Mutating a minibinder against an Alteromonas tRNA ligase phosphodiesterase domain

The surface covered by this binder ran from the two ends of the target chain, across strands and loops rich in aromatic residues, to a helix with both hydrophobic and charged side chains. The target was a tRNA ligase phosphodiesterase domain-containing protein from Alteromonas, possibly just one domain of it, and the binder was a 94-residue minibinder. All structures and binding effects described here were computed, not measured in a laboratory.

Target sequence: MAYSCYLVKPEQIKRIASPVHCNHFMHHITVDFGIPNNSPLPSNPNNVQVIGVASDDKAQALVVSVDGKKERSNGQVFHITVSTADNVKPVYSNRLLESGYTPINPINIDVEPSFVNW

Starting binder sequence: GKRRVKVKVFLPNAKYSLVEKMAERLQKEGLKAELGDFEPGVINIDLSEDLTLEEIFKIVKKAHKEVLGAKSKAKVFVREEGTEEEIEKEIDSN

Structure prediction before any mutation:
Amino acid sequence: MAYSCYLVKPEQIKRIASPVHCNHFMHHITVDFGIPNNSPLPSNPNNVQVIGVASDDKAQALVVSVDGKKERSNGQVFHITVSTADNVKPVYSNRLLESGYTPINPINIDVEPSFVNW
Amino acid sequence: GKRRVKVKVFLPNAKYSLVEKMAERLQKEGLKAELGDFEPGVINIDLSEDLTLEEIFKIVKKAHKEVLGAKSKAKVFVREEGTEEEIEKEIDSN
């Protein structure tokens, strides 16, 4: 089992959002999960933009569009986890974003396709 | 050497709270089950050699039926630590 992602450099993300919780991430956007080992890398996107923000007492995330698409194949929004509180896993960002997000003027970011095998 | 088995339970269509309830149900069976750090719909289970693959699949199937019911799909991936071989099985609710 594997997943594909876009890697991001935290420096770009810190310019958009200062971490508000103690555990910092800002390093990837999940694309597809539960795919076969040796699946191809995702294609290089033409345009990746931060389009929204969300935060609660447990996590902080930025919503992302990839070539104009807001949702990955499972219907959840693309996002970058910025920070989480103690004992909160970054996967919680998916719960946070089920409640929506605050739109912002889009901000372009640079990413790199990647792939993680189990 | 002592063998370790890594198990991933993947619930591709379950919302976060249902995945969380499934992990809690597996913990009640005595399994060391945790949500994946970054992986939506994934529960990681770190097992010793005390359980067979058949026993693992039976426990997961029962928990899946009790928490998610017949309409949810699940996959179970099993890998012994230190190998590259992965066994995949779909869970049905028969």
């Amino acid at each position: 089992m594997a997943y594909s992602c876009y890697l991001v450099k935290p420096e770009q993300i810190k310019r958009i959002a200062s971490p508000v919780h103690c555990n910092h991430f800002m390093h990837h956007i999940t694309v597809d999960f539960g795919i076969p080992n040796n699946s191809p890398l995702p294609s290089n996107p033409n345009n990746v933009q931060v389009i929204g923000v969300a935060s609660d007492d447990k996590a902080q995330a930025l919503v992302v569009s990839v070539d104009g698409k807001k949702e990955r194949s499972n219907g959840q929004v693309f996002h970058i986890t910025v920070s989480t509180a103690d004992n909160v896993k970054p996967v919680y960002s998916n719960r946070l974003l089920e409640s929506g997000y605050t739109p912002i003027n889009p901000i372009n970011i640079d990413v790199e396709p990647s792939f993680v095998n189990w | 050497g002592k063998r370790r088995v890594k198990v991933k339970v993947f619930l591709p269509n379950a919302k976060y709270s249902l995945v969380e309830k499934m992990a809690e149900r597996l913990q009640k069976e005595g399994l060391k089950a945790e949500l994946g750090d970054f992986e939506p719909g994934v529960i990681n289970i770190d097992l010793s050699e005390d359980l067979t693959l058949e026993e693992i699949f039976k426990i997961v199937k029962k928990a899946h039926k009790e928490v998610l019911g017949a309409k949810s799909k699940a996959k179970v991936f099993v890998r012994e630590e230190g190998t590259e071989e992965e066994i995949e099985k779909e869970i049905d609710s028969n």

In the starting model, binder residues K6, K8, F77, R79 and E86 gathered around the target's terminal residues, M1 and W118. Binder F10, E39 and V42 lay against target F33, while binder F38 reached from a loop to target F25, H27, H28 and P90. Binder E34 and D37 formed salt bridges with target K89, and binder Y16 rested on the target helix. Each trial was built on the best design so far and judged against it.

Trial 1 made F77→V, and the predicted call was that binding went down. In the binder's fourth strand, F77 had packed against target M1 and W118. Valine is hydrophobic too, but shorter, and may have covered them less well. The variant could not be placed on the target with confidence, so this remained an inference.

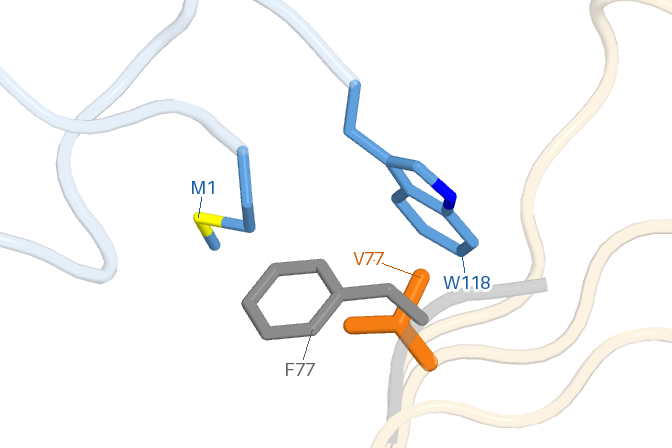
Binder F77→V beside target M1 and W118, with the old side chain in gray, the new one in orange and target residues in blue. Dashes in these pictures mark polar contacts in a single prediction; a bond that most other predictions lack is treated as absent in the text.

Trial 2 examined Y16→D, and the computed result was a loss of binding relative to the starting design. The tyrosine, in the binder's first helix, had lain across target V91, Y92 and R95 and made a backbone hydrogen bond with target E98. Aspartate kept only the packing on R95 and brought a negative charge near E98. Lost coverage and repulsion probably outweighed gains elsewhere, including a salt bridge from binder E20 to target R95.

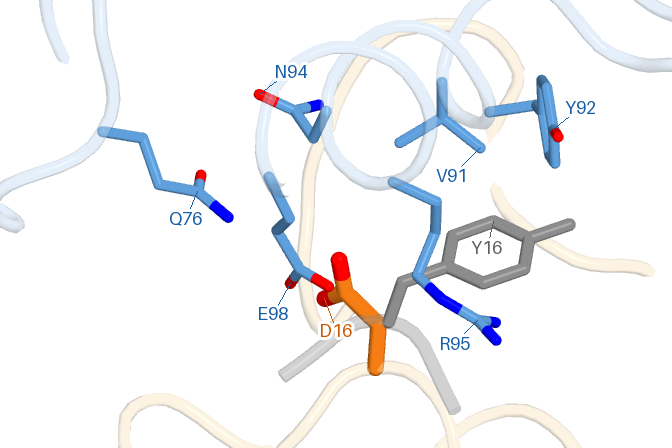
Binder Y16→D with target V91, Y92, R95 and E98.

When K6→I/F38→T was introduced in trial 3, the predicted verdict for binding was severe impairment. Binder K6, in the first strand, had leaned on target W118, and binder F38 had sat among target F25, H27, H28 and P90. Threonine could hardly fill the space of a phenyl ring, but no reliable complex emerged, and the blame could not be divided between the mutations.

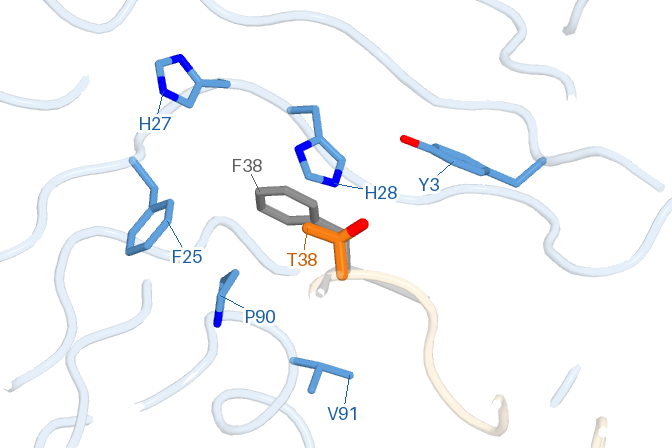
Binder F38→T with target F25, H27, H28 and P90.

In trial 4, L35→E probably left the binder holding the target far less tightly, according to the prediction. L35, in the binder's second strand, had only grazed target K89 and V91, and the variant's position on the target was uncertain. Such light contacts did not explain so large a loss, although a charge may have been unwelcome in a hydrophobic spot.

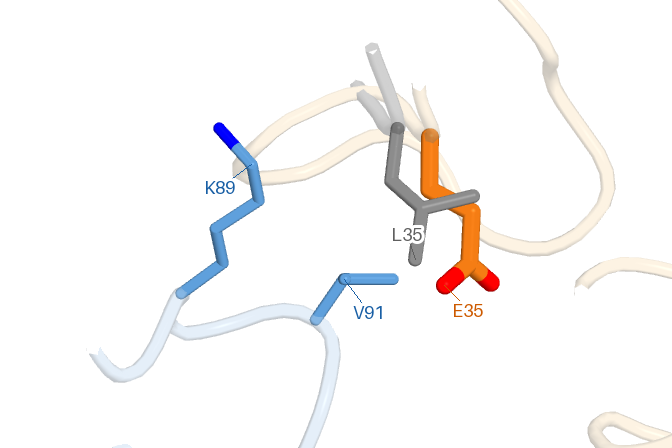
Binder L35→E near target K89 and V91.

For G36→A, in trial 5, the computed call was that binding went sharply up. This loop position only brushed target K89 and V91, both before and after. The gains appeared elsewhere: binder E34 packed against target K89, binder F38 made a backbone hydrogen bond with target T30, and binder E86 made a hydrogen bond to target N37. Alanine allows fewer backbone conformations than glycine, so it may have steadied the loop in a shape that fitted the target. The mutation was carried forward.

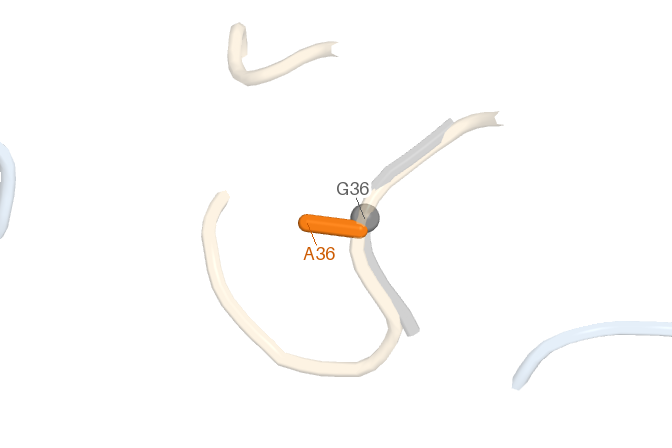
Binder G36→A, with no target residue close enough to be drawn.

Trial 6 examined F77→V in the presence of A36, and the result was a large predicted loss against the best design so far. Valine still touched target M1 and W118, as phenylalanine had. Binder E34 lost its packing on target K89, while binder E20 gained a salt bridge with target R95. These shifts did not readily account for the size of the loss.

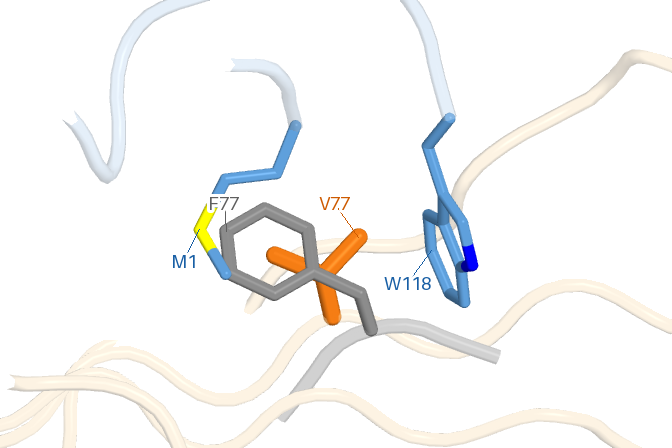
Binder F77→V next to target M1 and W118.

With K6→W introduced in trial 7, the modelled verdict was a heavy impairment of binding. The binder's lysine had lain against target W118, where its slender, flexible chain could follow the face of the ring. A rigid tryptophan may have been too bulky there, though there was no trustworthy bound structure to confirm it.

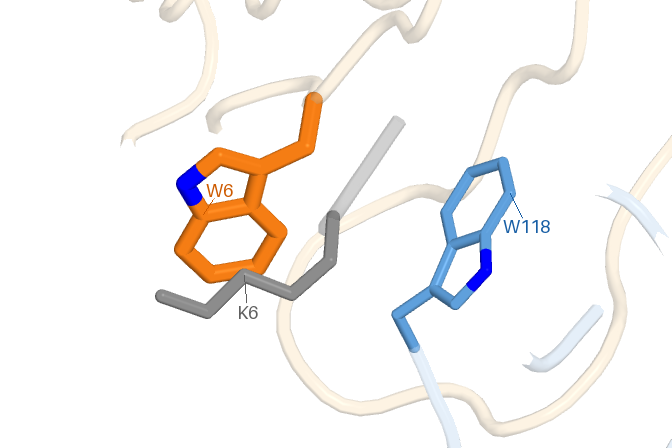
Binder K6→W beside target W118.

In trial 8, E86→A was predicted to leave the binder attached much less tightly. From a binder loop, the glutamate had hydrogen-bonded to target N37 and the backbone of target M1, and had packed against target W118. An alanine side chain cannot make such bonds, a likely reason for the loss, although the variant's own contacts could not be established.

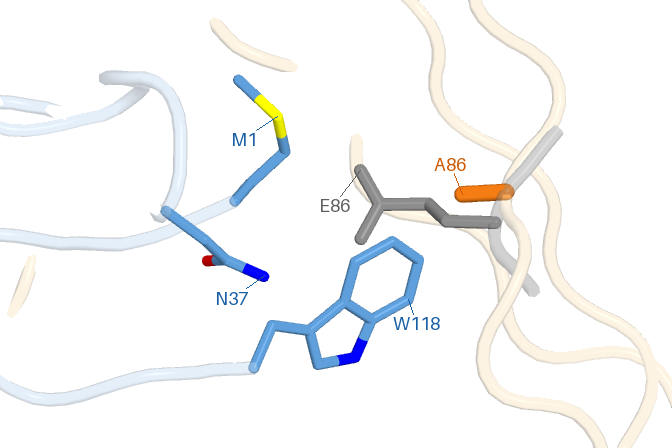
Binder E86→A with target M1, N37 and W118.

The call for Y16→E/F77→I in trial 9 was that predicted binding fell. Like aspartate earlier, glutamate at binder position 16 kept contact with target R95 but gave up V91 and Y92. Isoleucine stayed against target M1 and W118, and binder K8 gained a hydrogen bond to the M1 backbone. Uncovering the target helix was a plausible cause, but neither mutation was tested alone.

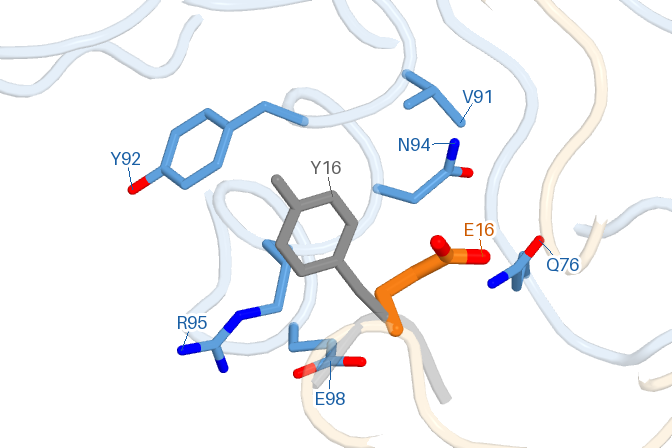
Binder Y16→E with target V91, Y92, R95 and E98.

Trial 10 examined V42→R/F77→Y, and computed binding fell far below that of the best design so far. Binder V42, in the third strand, had touched target M1 in that design, and binder F77 had touched both M1 and W118. Adding a long charged side chain and a hydroxyl could have crowded this hydrophobic patch. No dependable arrangement of the complex was found, and either mutation might have been responsible.

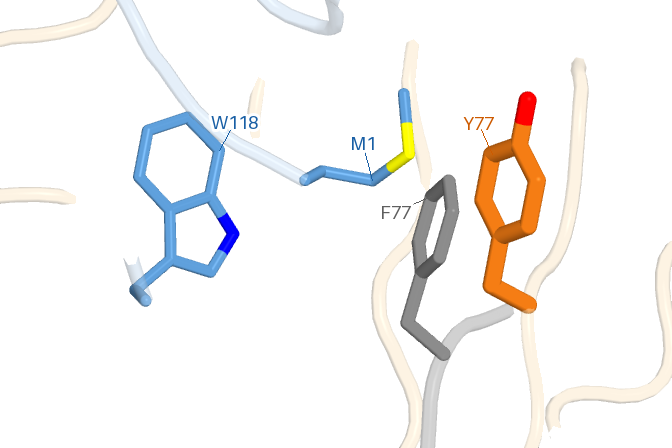
Binder F77→Y beside target M1 and W118.

When trial 11 introduced D37→G/F77→I, the predicted verdict was greatly impaired binding. Binder D37 had tied its loop to the target through a salt bridge with K89, packing on P90 and a backbone-to-backbone hydrogen bond with V91. Glycine removed the charge and probably loosened the loop, while isoleucine replaced the ring facing target M1 and W118. The variant's placement was too uncertain to show what each had done.

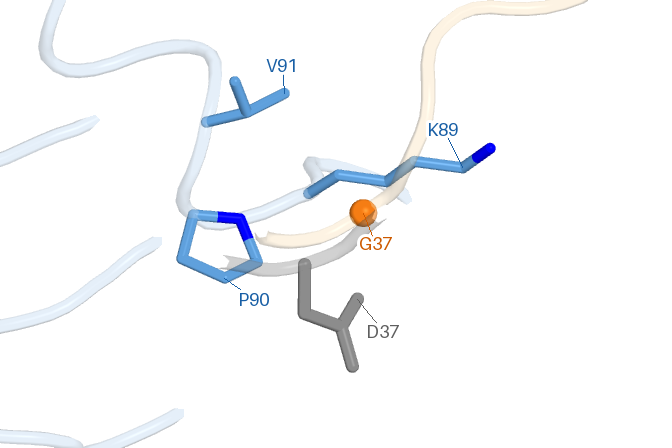
Binder D37→G with target K89, P90 and V91.

In trial 12, L35→F/E39→S probably left binding far weaker, as computed. Phenylalanine kept the contact that binder L35 now made with target V91, but serine only skimmed target Y3, against which the binder's loop residue E39 had packed. Binder K6 also left target W118, and the hydrogen bonds from binder F38 to target T30 and from binder E86 to target N37 disappeared. The pair seemed to have disturbed the fit well beyond the mutated sites.

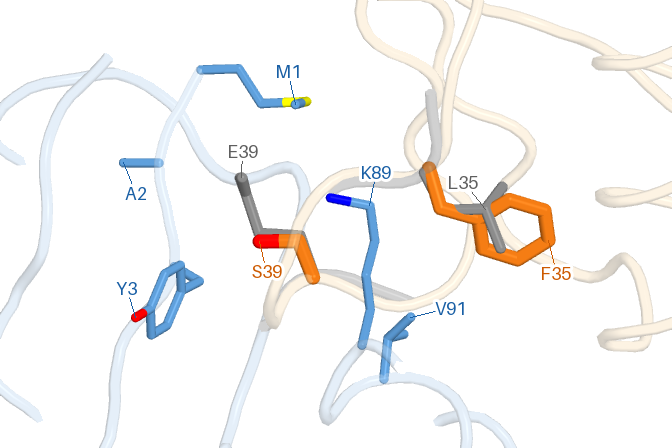
Binder L35→F/E39→S with target Y3, K89 and V91.

For L35→M/F77→V in trial 13, the predicted call was that binding went up. Methionine packed against target V91 as leucine had, and valine stayed on target M1 and W118. Binder K8 gained a hydrogen bond to the M1 backbone, while binder E34 lost its packing on target K89. Since F77→V alone had fared badly on the same design in trial 6, L35→M made the difference, at least alongside valine. Its flexible chain may have let the binder settle better, though the contacts gave no clear mechanism. Both mutations joined G36→A in the best design so far.

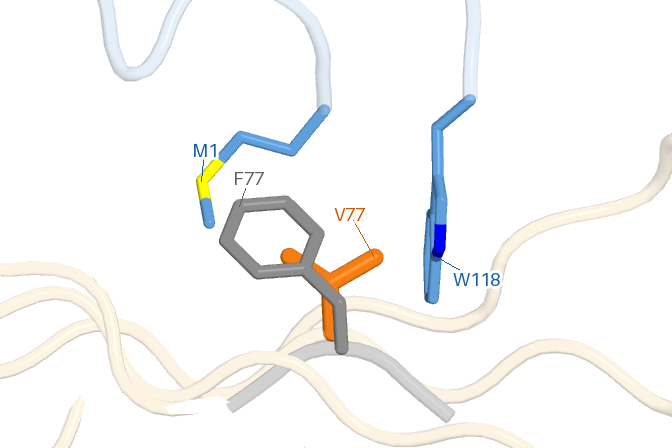
Binder F77→V with target M1 and W118.

Trial 14 examined E39→S by itself, and the result was a large loss in predicted binding. Binder E39 had packed against target Y3, whereas serine made only glancing contact with target Y3, F33 and V91. Binder K8 came away from target M1, and binder F10 from target F33, although binder V42 now reached F33. Glutamate had no salt bridge here, so its length may have mattered more than its charge.

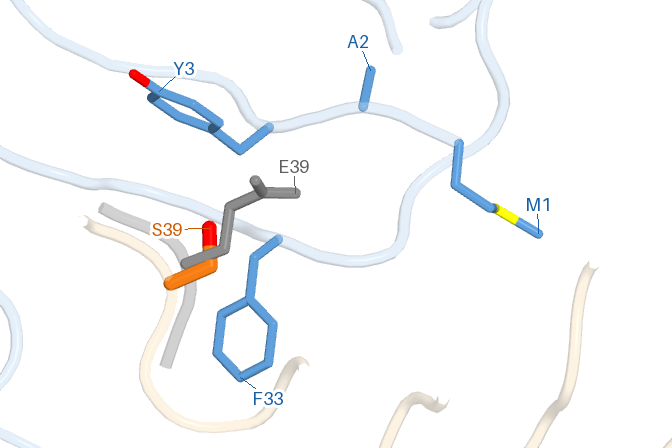
Binder E39→S with target M1, A2, Y3 and F33.

Once Y16→L/M35→Y was introduced in trial 15, the computed verdict was a major impairment of binding. Binder Y16 had covered target V91, Y92 and R95, and binder M35 had shared V91. Shrinking one side chain while enlarging the other may have spoiled the fit around that valine, but no convincing bound model was obtained, and their effects could not be separated.

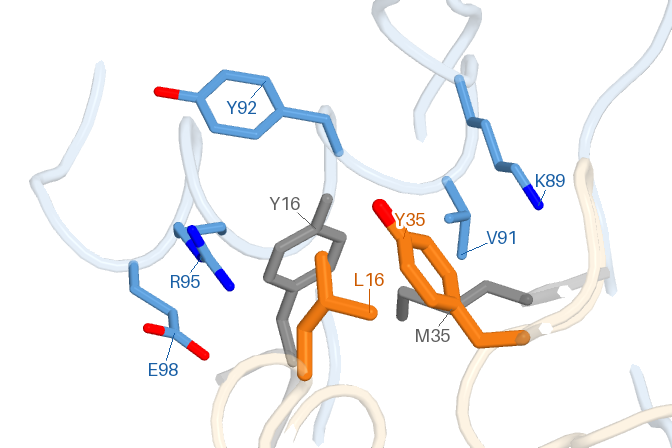
Binder Y16→L/M35→Y with target K89, V91, Y92 and R95.

In trial 16, D37→V was expected from the modelling to leave the binder gripping far less tightly. Valine preserved the packing on target P90 and the backbone hydrogen bond with target V91, but lost the salt bridge with target K89. Binder M35 traded its packing on V91 for a backbone hydrogen bond with K89, and binder K8 lost hold of target M1. This suggested that the aspartate's charge helped to position the whole binder.

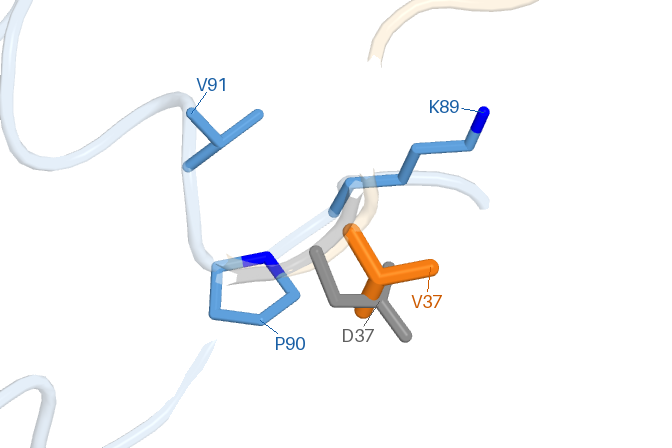
Binder D37→V beside target K89, P90 and V91.

The call for K8→W in trial 17 was that modelled binding dropped steeply. In the binder's first strand, tryptophan still lay against target M1 and W118, but lysine's hydrogen bond to the M1 backbone was gone. Binder K6, D37 and F38 lost their packing on target W118, P90 and Y3, respectively. The large ring may have nudged the binder aside, and new contacts, including a salt bridge from binder E39 to target R72, did not compensate.

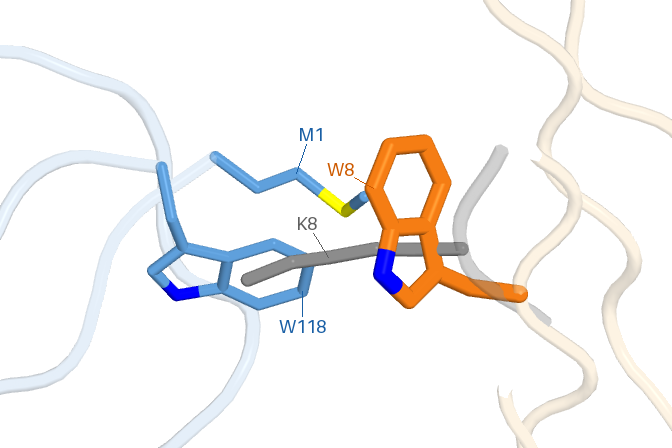
Binder K8→W beside target M1 and W118.

Trial 18 examined F38→D, and the predicted result was a large loss of binding relative to the best design so far. The binder's phenylalanine had nestled among target Y3, F25, H27, H28 and P90, with a backbone hydrogen bond to target T30. Aspartate offered only a hydrogen bond to H28 and packing on P90. A small charged group was apparently a poor substitute for a ring in this largely aromatic pocket.

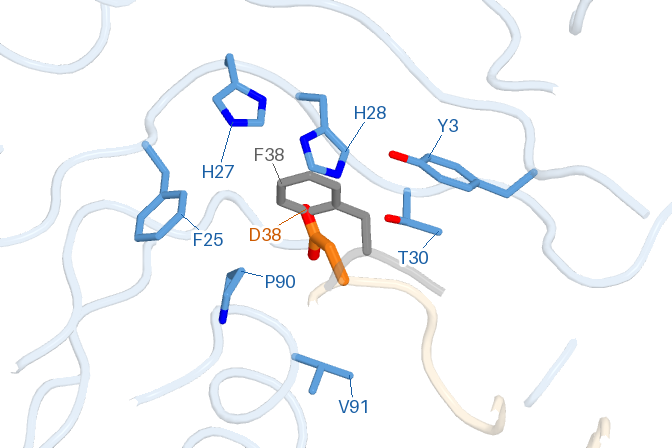
Binder F38→D with target Y3, F25, H27, H28, T30 and P90.

When E86→P was introduced in trial 19, the verdict for predicted binding was impairment. Proline sat at the very edge of contact with target N37 and W118, and made neither of the glutamate's hydrogen bonds to target M1 and N37. As with alanine, the binder loop seemed to miss a side chain that could reach the target and accept those bonds.

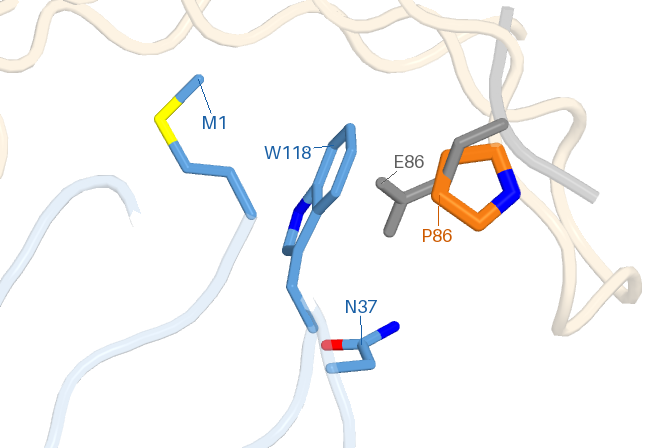
Binder E86→P with target M1, N37 and W118.

The best design overall came from trial 13 and carried L35→M/G36→A/F77→V. It was predicted to bind far better than the starting design, and its interface was modelled with confidence.

Final binder sequence: GKRRVKVKVFLPNAKYSLVEKMAERLQKEGLKAEMADFEPGVINIDLSEDLTLEEIFKIVKKAHKEVLGAKSKAKVVVREEGTEEEIEKEIDSN

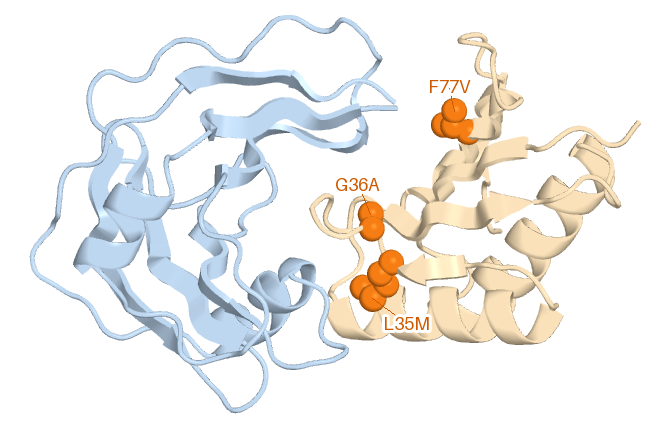
The whole final complex, with the target in pale blue, the binder in pale orange and the side chains of L35→M/G36→A/F77→V as orange spheres.

The predictions favored a binder with a closely fitted stretch from positions 35 to 39. That meant alanine over glycine at 36, an acidic residue at 37 facing target K89, an aromatic ring at 38 for the pocket around target F25 and H28, and glutamate over the shorter serine at 39 beside target Y3. Position 35 did best with a flexible hydrophobic chain against target V91. Glutamate there fared badly, as did aromatic residues, although those were tried only alongside other mutations. On the target helix, the predictions favored tyrosine at binder position 16 and disfavored acidic replacements.

Around target M1 and W118, they favored slender lysines over tryptophan at binder positions 6 and 8, and a hydrogen-bonding glutamate over alanine or proline at 86. Position 77 suited a hydrophobic residue, but valine was favored only together with M35, so a mutation's value depended on the rest of the design. Binder F10, E34, P40 and R79 also contacted the target in the final model but were never varied. Overall, the predictions favored keeping the existing polar contacts and the rings at 16 and 38, avoiding extra bulk near the target's chain ends, and making modest changes next to the binding loop's main contacts.